Client: The target is a bacterial histidine kinase, with this sequence: MPVAEICSRGVVIANPDNSLRTVAELMRVHHVGSVVVTRDDAGLCRPLGIITDRDIVLALVAKDVSPDAVSAGDVMSEPLETIDENDEVWTALERMRSRGVRRLPVLGARGELVGIVSADDLLELVAEELSSLARIIGREQRQEVSRRSN

The starting nanobody, numbered sequentially, is: QVQLQESGGGLVQAGGSLRLSCAASGRDSNIYPTGWFRQAPGKEREFVAAVSRSGGSTYYADSVKGRFTISRDNAKNTVFLQMNSLKPEDTAVYYCAGNNIVGDPLDEANAAYWGKGTQVTVSS

A model of the two together, with the target as the first chain:
């Protein structure tokens, strides 16, 4: 199963020059815990980094720094961990685990931002697979009972 | 406050042309103007055209297809609507729309920011 089948396609983005005030407002307005920082490159939107609400707490609140004094580019995670939309979902899981990240921007064939996948998306997928396995076991038990009744 | 600003509206005779432009203003701007809507008197706002933020795919309402061309200057963060072969039915207030989302530029729900509108009047 490719990442393209489970990723979110609407990705909230910011520019590197945006203040953390603007980034926090994006999180509030769009009800997201993270924002992808991007640049335009020859008509393609390319990801540079991610900022989370935790990053804002640590960079501003913990240090008592004005949100207008710090830019997205100052705080964003680098190097950015990403995943190709055609990679297997289990590759994304392993990358999240090995790199210690909970979200991966998803790239198209030309390296452009096309989506985002999270650990929550993978958890939902695993839950569906476990449910399917439980149905197989249940059907096998019913089939066995039916054969004995006959 | 950050706003989308339309320009290029006005009065034109039927068969004429106009070019609308829209740019995000403001020092800390994070808005991408990506599309156009219009509202004629007594009618609901309707989709006209959009261009995707990444890849440059274009989309048009059936009523304007072949007559209108949308384009984007990424360096200036500006979207344009070239309107040719204008008809009296094209008379409306034209609104620029934008967002800070990559993925689905055709979805009106993703149009989080709107301009104040520019009047286009096409006389018979």
């Amino acid at each position: 199963m490719p990442v393209a089948e489970i990723c979110s396609r609407g990705v909230v983005i910011a520019n590197p020059d945006n203040s953390l005030r603007t980034v926090a407002e994006l999180m509030r307005v769009h009800h997201v815990g993270s924002v992808v920082v991007t640049r335009d490159d020859a008509g393609l939107c390319r990801p540079l980094g991610i900022i989370t609400d935790r990053d804002i707490v640590l960079a501003l609140v913990a240090k008592d720094v004005s949100p207008d004094a710090v830019s997205a580019g100052d705080v964003m995670s680098e190097p950015l961990e990403t995943i190709d939309e055609n990679d297997e979902v289990w590759t994304a899981l392993e990358r999240m685990r090995s790199r210690g990240v909970r979200r991966l921007p998803v790239l198209g064939a030309r390296g452009e931002l096309v989506g985002i996948v999270s650990a929550d998306d993978l958890l939902e997928l695993v839950a569906e697979e476990l449910s399917s396995l439980a149905r197989i076991i249940g059907r096998e038990q019913r089939q066995e009972v039916s054969r004995r009744s006959n | 406050q950050v706003q989308l600003q339309e320009s290029g509206g006005g009065l034109v005779q039927a068969g004429g042309s106009l070019r609308l432009s829209c740019a995000a203003s403001g020092r800390d701007s994070n808005i991408y103007p990506t599309g156009w809507f219009r509202q004629a008197p007594g009618k609901e706002r309707e989709f006209v055209a959009a261009v995707s933020r990444s890849g440059g795919s274009t989309y048009y309402a059936d009523s304007v297809k072949g007559r209108f061309t949308i384009s984007r200057d990424n360096a200036k963060n500006t979207v344009f609507l070239q309107m040719n072969s204008l008809k009296p039915e094209d008379t409306a207030v034209y609104y620029c729309a934008g967002n800070n989302i990559v993925g689905d530029p055709l979805d009106e729900a993703n149009a989080a920011y709107w301009g104040k509108g520019t009047q286009v009047t096409v006389s018979s």

Consultant: Every structure and binding verdict here comes from computation, not experiment.

Client: What does S29P do?

Consultant: It is computed to be unfavorable. The backbone of binder Ser29, in CDR1, hydrogen-bonds to target Asn15 and Asn18, while the mutant has no reliable bound model. Proline lacks an amide hydrogen and restricts the backbone, so it may disturb this loop.

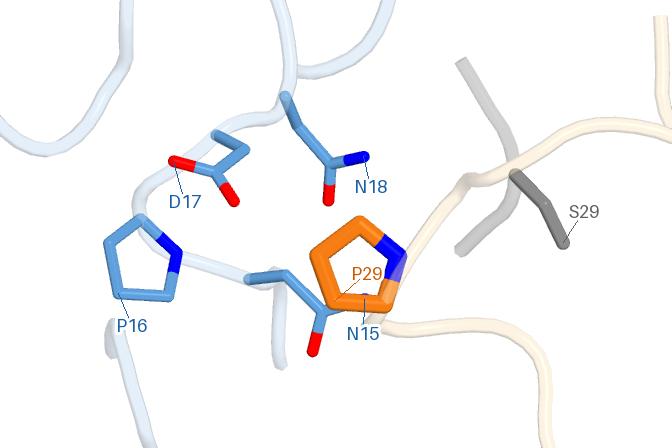
S29P laid onto the earlier pose near target Asn15 and Asn18, with the old side chain gray, the new one orange and target residues blue. These views use one predicted model apiece and draw its polar contacts as dashes; only those that persist from model to model count as bonds in the text.

Client: And R53S, in CDR2?

Consultant: That is computed to be strongly unfavorable. Binder Arg53 forms a salt bridge with target Asp40, and with serine the binder cannot be placed confidently. Losing both reach and charge may contribute, though this does not show that the bridge is essential.

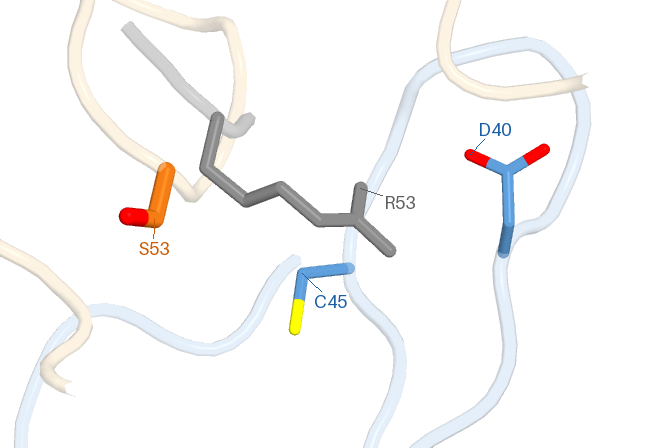
R53S beside target Asp40 and Cys45.

Client: What about D28A?

Consultant: It is computed to be highly unfavorable. In CDR1, binder Asp28 hydrogen-bonds to target Asn18, Ser19 and Thr22, including the Ser19 backbone. Alanine's methyl group cannot accept hydrogen bonds, which probably explains why no dependable pose emerges.

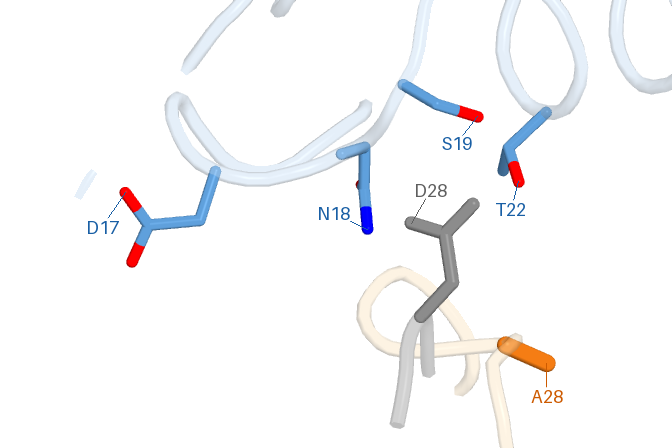
D28A laid onto the earlier pose near target Asn18, Ser19 and Thr22.

Client: How does N30A+P33Y fare?

Consultant: The pair is computed to be favorable and becomes the incumbent. Binder Asn30 rests against target Thr22, whereas alanine only grazes that area, and position 33 has no lasting target contact either way. Binder Tyr32 now packs against target Cys45, and binder Ser54 shifts from Cys45 to target Gly43, where binder Gly55 loses its bond. The loops may settle differently, but neither replacement can be credited alone.

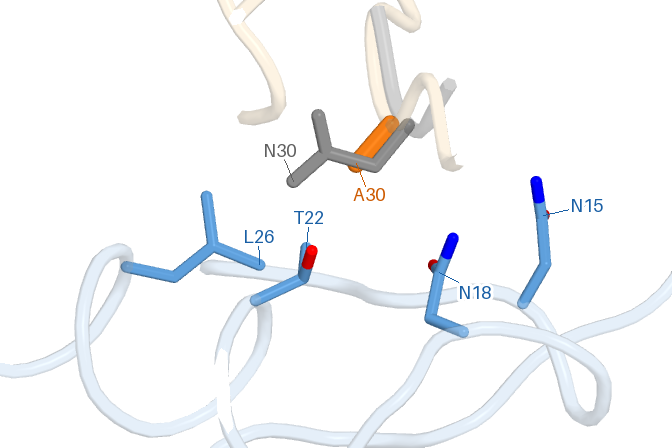
N30A near target Asn18, Thr22 and Leu26.

Client: What happens with N100T, in CDR3?

Consultant: The change is computed to be very unfavorable. Threonine keeps binder Asn100's backbone pairing with target Ile13 and its packing on target Leu26, but loses the additional hydrogen bonds to the Ile13 backbone and target His30. Some CDR1 bonds also disappear. Asparagine's amide seems to reach partners that the shorter, branched threonine cannot.

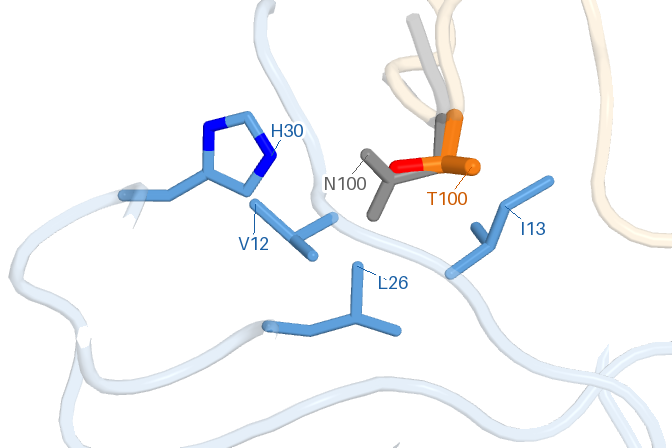
N100T among target Ile13, Leu26 and His30.

Client: And S52N+G56S+D104Q?

Consultant: This mutant is computed to be favorable, so all three replacements carry forward. Binder position 52 still has no steady target contact, but Ser56 adds a hydrogen bond to the target Gly43 backbone. In CDR3, Asp104 only lies against target Arg9 and Gly10, while Gln104 hydrogen-bonds to the Gly10 backbone. Binder Arg53 also reaches target Thr38. The new bonds plausibly help, though their shares are unknown.

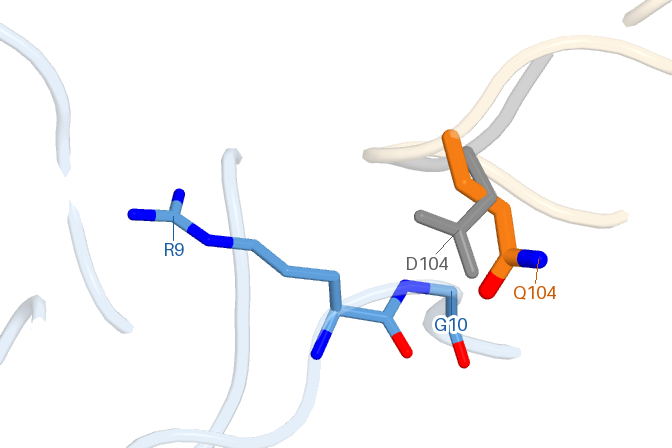
D104Q beside target Arg9 and Gly10.

Client: What comes of S29L+Y32F+N100Y?

Consultant: Together they are computed to be strongly unfavorable, with no trustworthy pose. In the incumbent, binder Ser29 bonds through its backbone to target Asn15, Tyr32 packs on target Ile13 and Cys45, and Asn100 meets target Ile13 and Leu26. Tyrosine may crowd position 100, but the other replacements could share the blame.

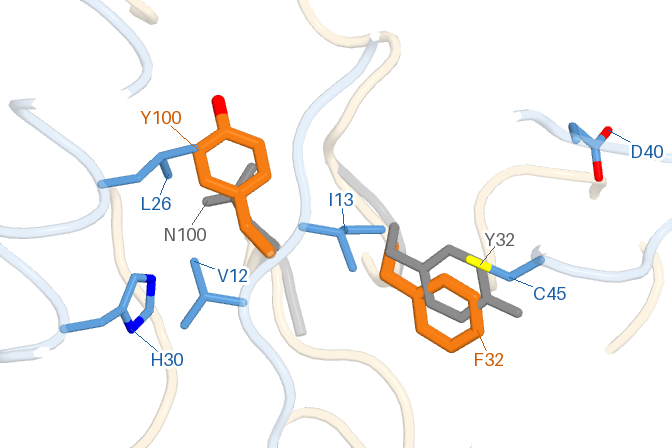
N100Y and Y32F with target Ile13, Leu26, His30 and Cys45.

Client: How about R53K?

Consultant: It is computed to be unfavorable. Binder Arg53 hydrogen-bonds to target Asn15 and Thr38 besides pairing with Asp40, whereas lysine merely brushes Asn15. Binder Ser54 also lets go of target Gly43. Positive charge alone apparently cannot stand in for arginine's broad, flat guanidinium group.

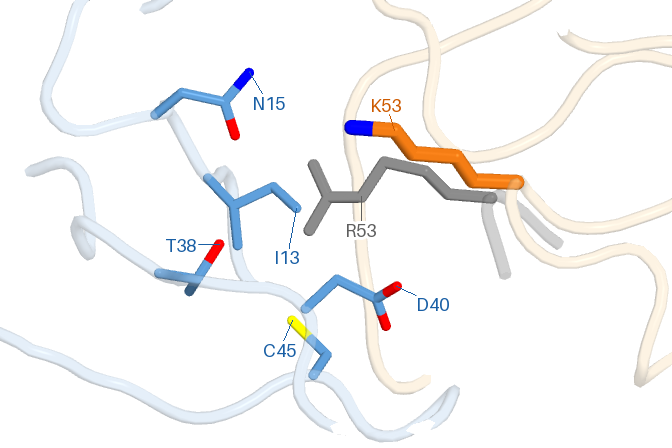
R53K near target Asn15, Thr38 and Asp40.

Client: What does Y113W do in CDR3?

Consultant: It is computed to be favorable, giving a new incumbent. Binder Tyr113 hardly reaches Leu26 on the target helix, while tryptophan packs against it. The larger ring probably covers this hydrophobic side chain better. Binder Asn100 also regains a bond to the target Ile13 backbone, although binder Val102 loses one to target Gly10.

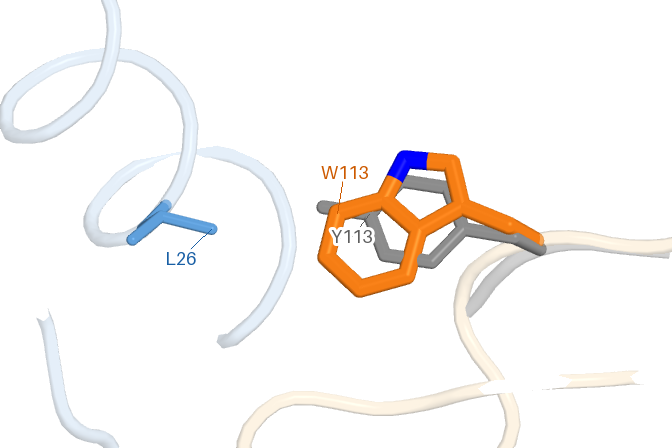
Y113W beside target Leu26.

Client: And A30S+I101L+N110E?

Consultant: The combination is computed to be unfavorable. Binder position 30 still only skims the target. Leu101 keeps Ile101's packing on target Gly10, Val12 and His30 but not Val11, and Glu110 loses Asn110's faint contact with that histidine. These small differences do not clearly explain the result.

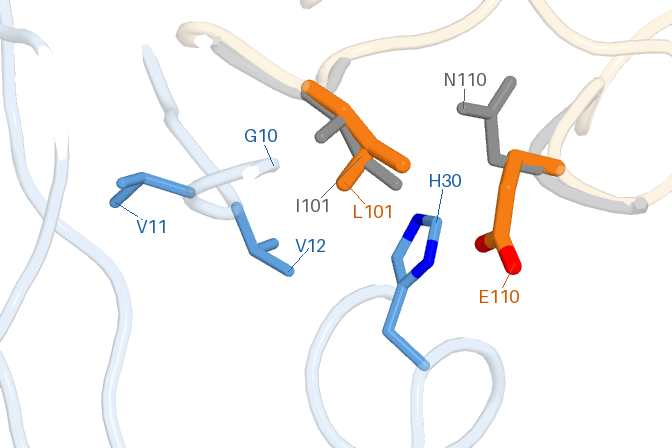
I101L and N110E near target Gly10, Val11, Val12 and His30.

Client: What about S54T+V102D?

Consultant: That mutant is computed to be unfavorable. Binder Thr54 touches target Asp40 and Gly43 but lacks serine's hydrogen bond to the Gly43 backbone. Binder Asp102 keeps valine's backbone pairing with target Val11 and its contact with Ile13 and Cys45, but loses target Leu113. A charge in this hydrophobic patch is probably costly, though either replacement could matter.

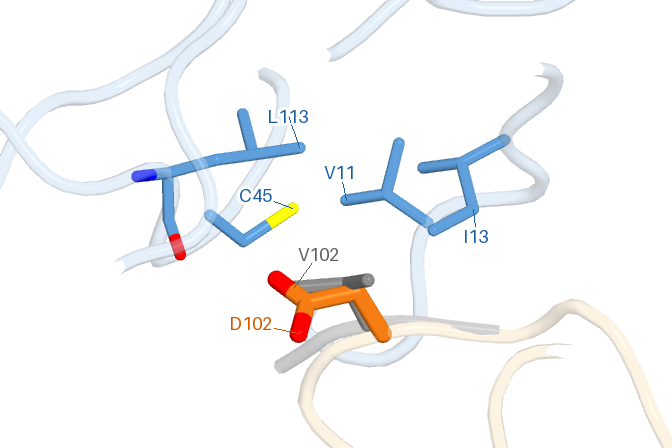
V102D among target Val11, Ile13, Cys45 and Leu113.

Client: How does R53W compare?

Consultant: It is computed to be about neutral, and the incumbent stays. Binder Trp53 holds no steady target contact, giving up arginine's links to target Asn15, Thr38 and Asp40, while binder Arg27 gains packing on target Asp68. The contacts do not explain this tolerance, but the salt bridge appears not to be indispensable.

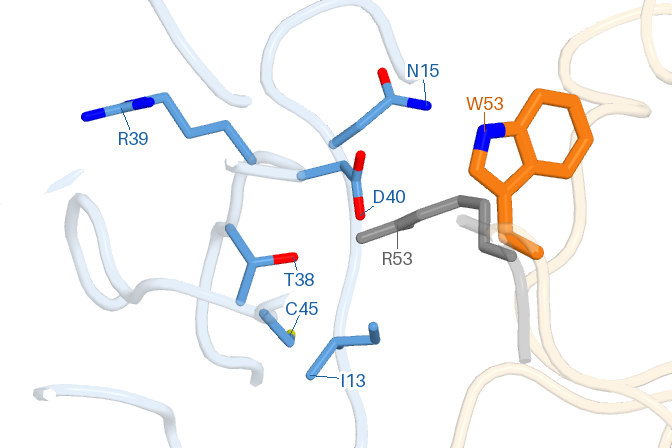
R53W near target Asn15, Thr38 and Asp40.

Client: And V102W?

Consultant: This one is computed to be unfavorable. Binder Trp102 retains valine's contacts and adds target Val114. However, binder Tyr32 comes off target Cys45, binder Arg53 loses target Thr38, and binder Asp28 stops packing on target Thr22. The bulky ring may gain its own contact by unsettling the other loops.

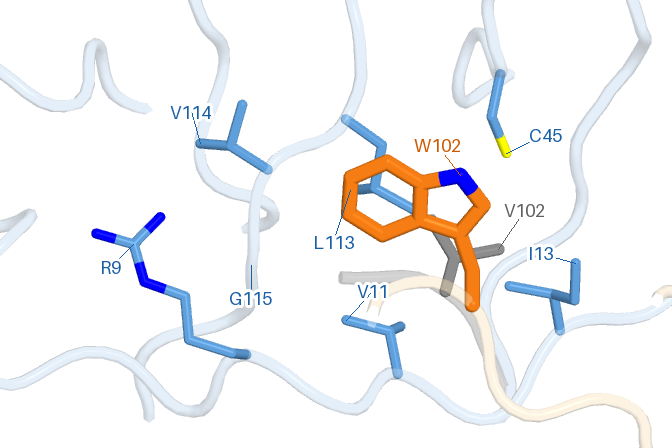
V102W against target Ile13, Cys45, Leu113 and Val114.

Client: What happens with N100R+I101E?

Consultant: The pair is computed to be highly unfavorable. Binder Asn100 bonds to target Ile13 and His30, and Ile101 covers target Gly10 through Val12, but the mutant yields no credible complex. Long, charged side chains probably suit this close, largely nonpolar surface poorly, although their effects cannot be separated.

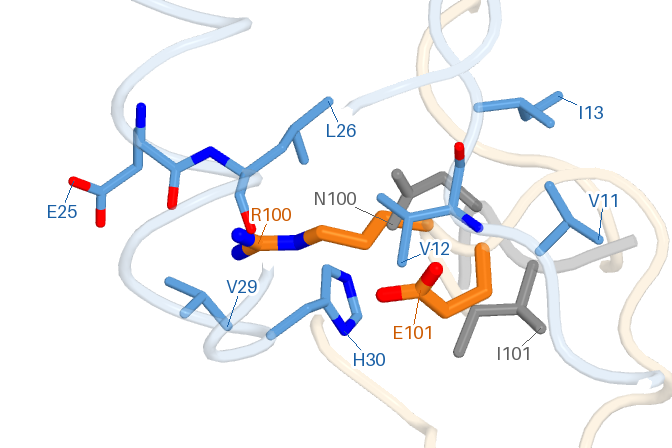
N100R and I101E laid onto the earlier pose near target Val12, Ile13, Leu26 and His30.

Client: What about Q104I?

Consultant: It is computed to be essentially neutral, so glutamine stays. Binder Gln104 hydrogen-bonds to the backbones of target Arg9 and Gly10, while isoleucine simply packs against both. Packing may compensate, or those bonds may be worth little.

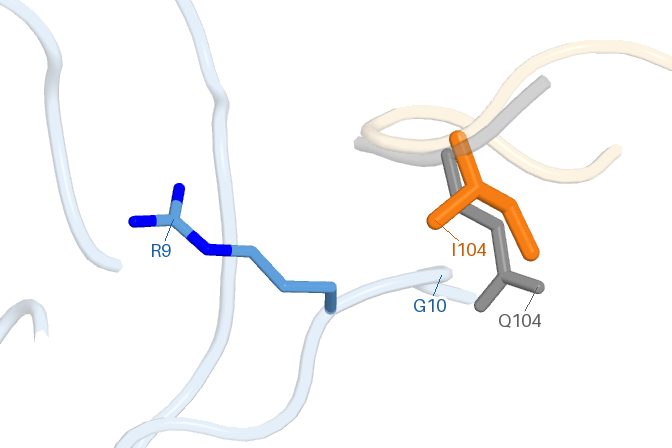
Q104I beside target Arg9 and Gly10.

Client: How does A30R fare?

Consultant: It is computed to be favorable and becomes the incumbent. Binder Ala30 makes only glancing contacts, whereas Arg30 hydrogen-bonds through its backbone to target Asn15. Binder Asn100 gains packing on target Ile13, while binder Ser29 loses its bonds to target Asn15 and Asn18, and binder Asp28 its bond to Asn18. With no salt bridge from the new arginine, a repositioned CDR1 is a likelier explanation than charge pairing.

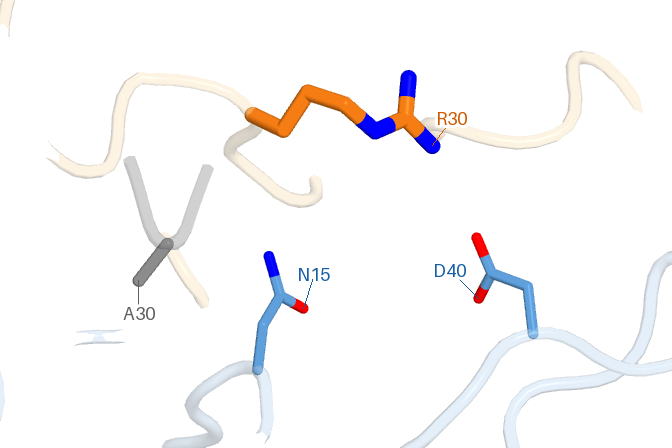
A30R near target Asn15 and Asp40, with the old binder laid onto the new pose.

Client: And N100G+V102A?

Consultant: Together they are computed to be very unfavorable. Both binder positions keep their backbone pairing with target Ile13 and Val11. But Gly100 loses asparagine's extra hydrogen bond and its packing on target Ile13 and Leu26, and Ala102 no longer reaches target Cys45 or Leu113. Backbone pairing seems insufficient without side chains filling the space around it.

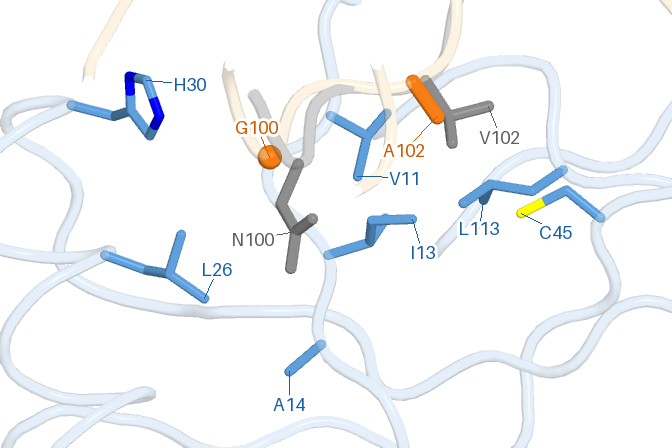
V102A and N100G near target Val11, Ile13, Leu26, Cys45 and Leu113.

Client: What does R53Y do?

Consultant: It is computed to be unfavorable. Binder Tyr53 finds no stable partner, abandoning arginine's links to target Asn15 and Asp40. Binder Tyr32 also leaves target Cys45, and binder Ser54 loses its bond to target Gly43. Since tryptophan is tolerated in an earlier incumbent, losing arginine's contacts cannot be the whole explanation.

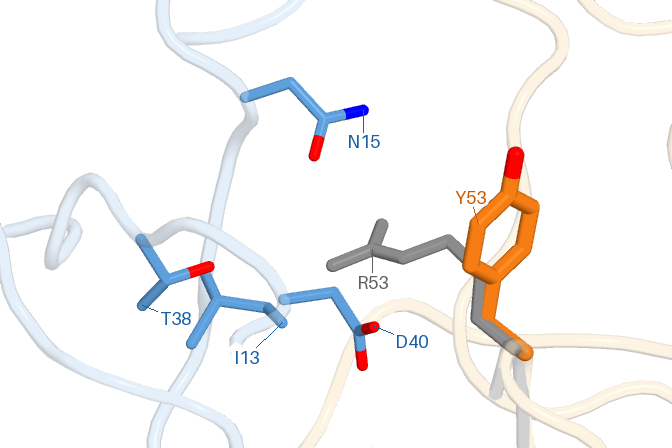
R53Y near target Asn15, Thr38 and Asp40.

Client: Which design is best overall?

Consultant: The incumbent carrying N30R+P33Y+S52N+G56S+D104Q+Y113W relative to the start. It is computed to be far more favorable than the starting nanobody, with a confidently modelled interface. Its sequence is: QVQLQESGGGLVQAGGSLRLSCAASGRDSRIYYTGWFRQAPGKEREFVAAVNRSGSSTYYADSVKGRFTISRDNAKNTVFLQMNSLKPEDTAVYYCAGNNIVGQPLDEANAAWWGKGTQVTVSS

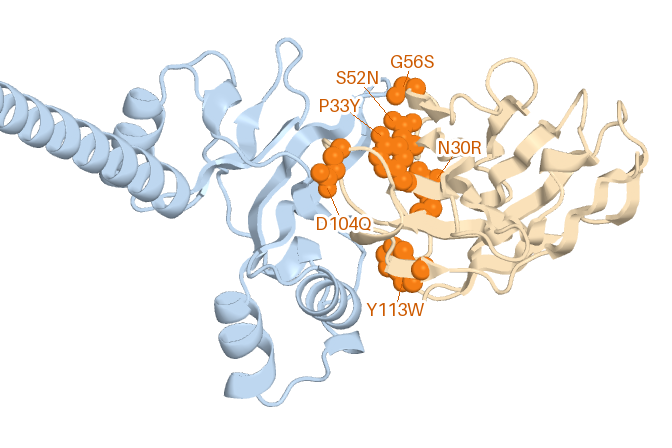
The final complex, with the target pale blue, the binder pale orange and side chains that differ from the start as orange spheres.

Client: What does this target want from a binder?

Consultant: The predictions favor a CDR3 that pairs its backbone with the target strand at Val11 and Ile13, backed by side chains of fitting size. That means asparagine at binder position 100, for hydrogen bonding as well as packing, and compact hydrophobic residues such as Ile101 and Val102. Binder Trp113 supplies a broad ring over target Leu26, while position 104 accepts glutamine or isoleucine.

In CDR1, they favor Asp28 as a hydrogen-bond acceptor for target Ser19 and Thr22, and Arg30 with its backbone toward target Asn15, while Tyr32 lies against target Ile13 and Cys45. In CDR2, small polar Ser54 and Ser56 meet the target Gly43 backbone. Arginine at 53 pairs with target Asp40, and of the alternatives tried only tryptophan matches it.

They disfavor proline at 29, alanine at 28, threonine at 100, tryptophan at 102, and serine, lysine or tyrosine at 53. Adding charge or stripping side chains across binder positions 100 to 102 also looks best avoided, though that evidence comes from combined replacements.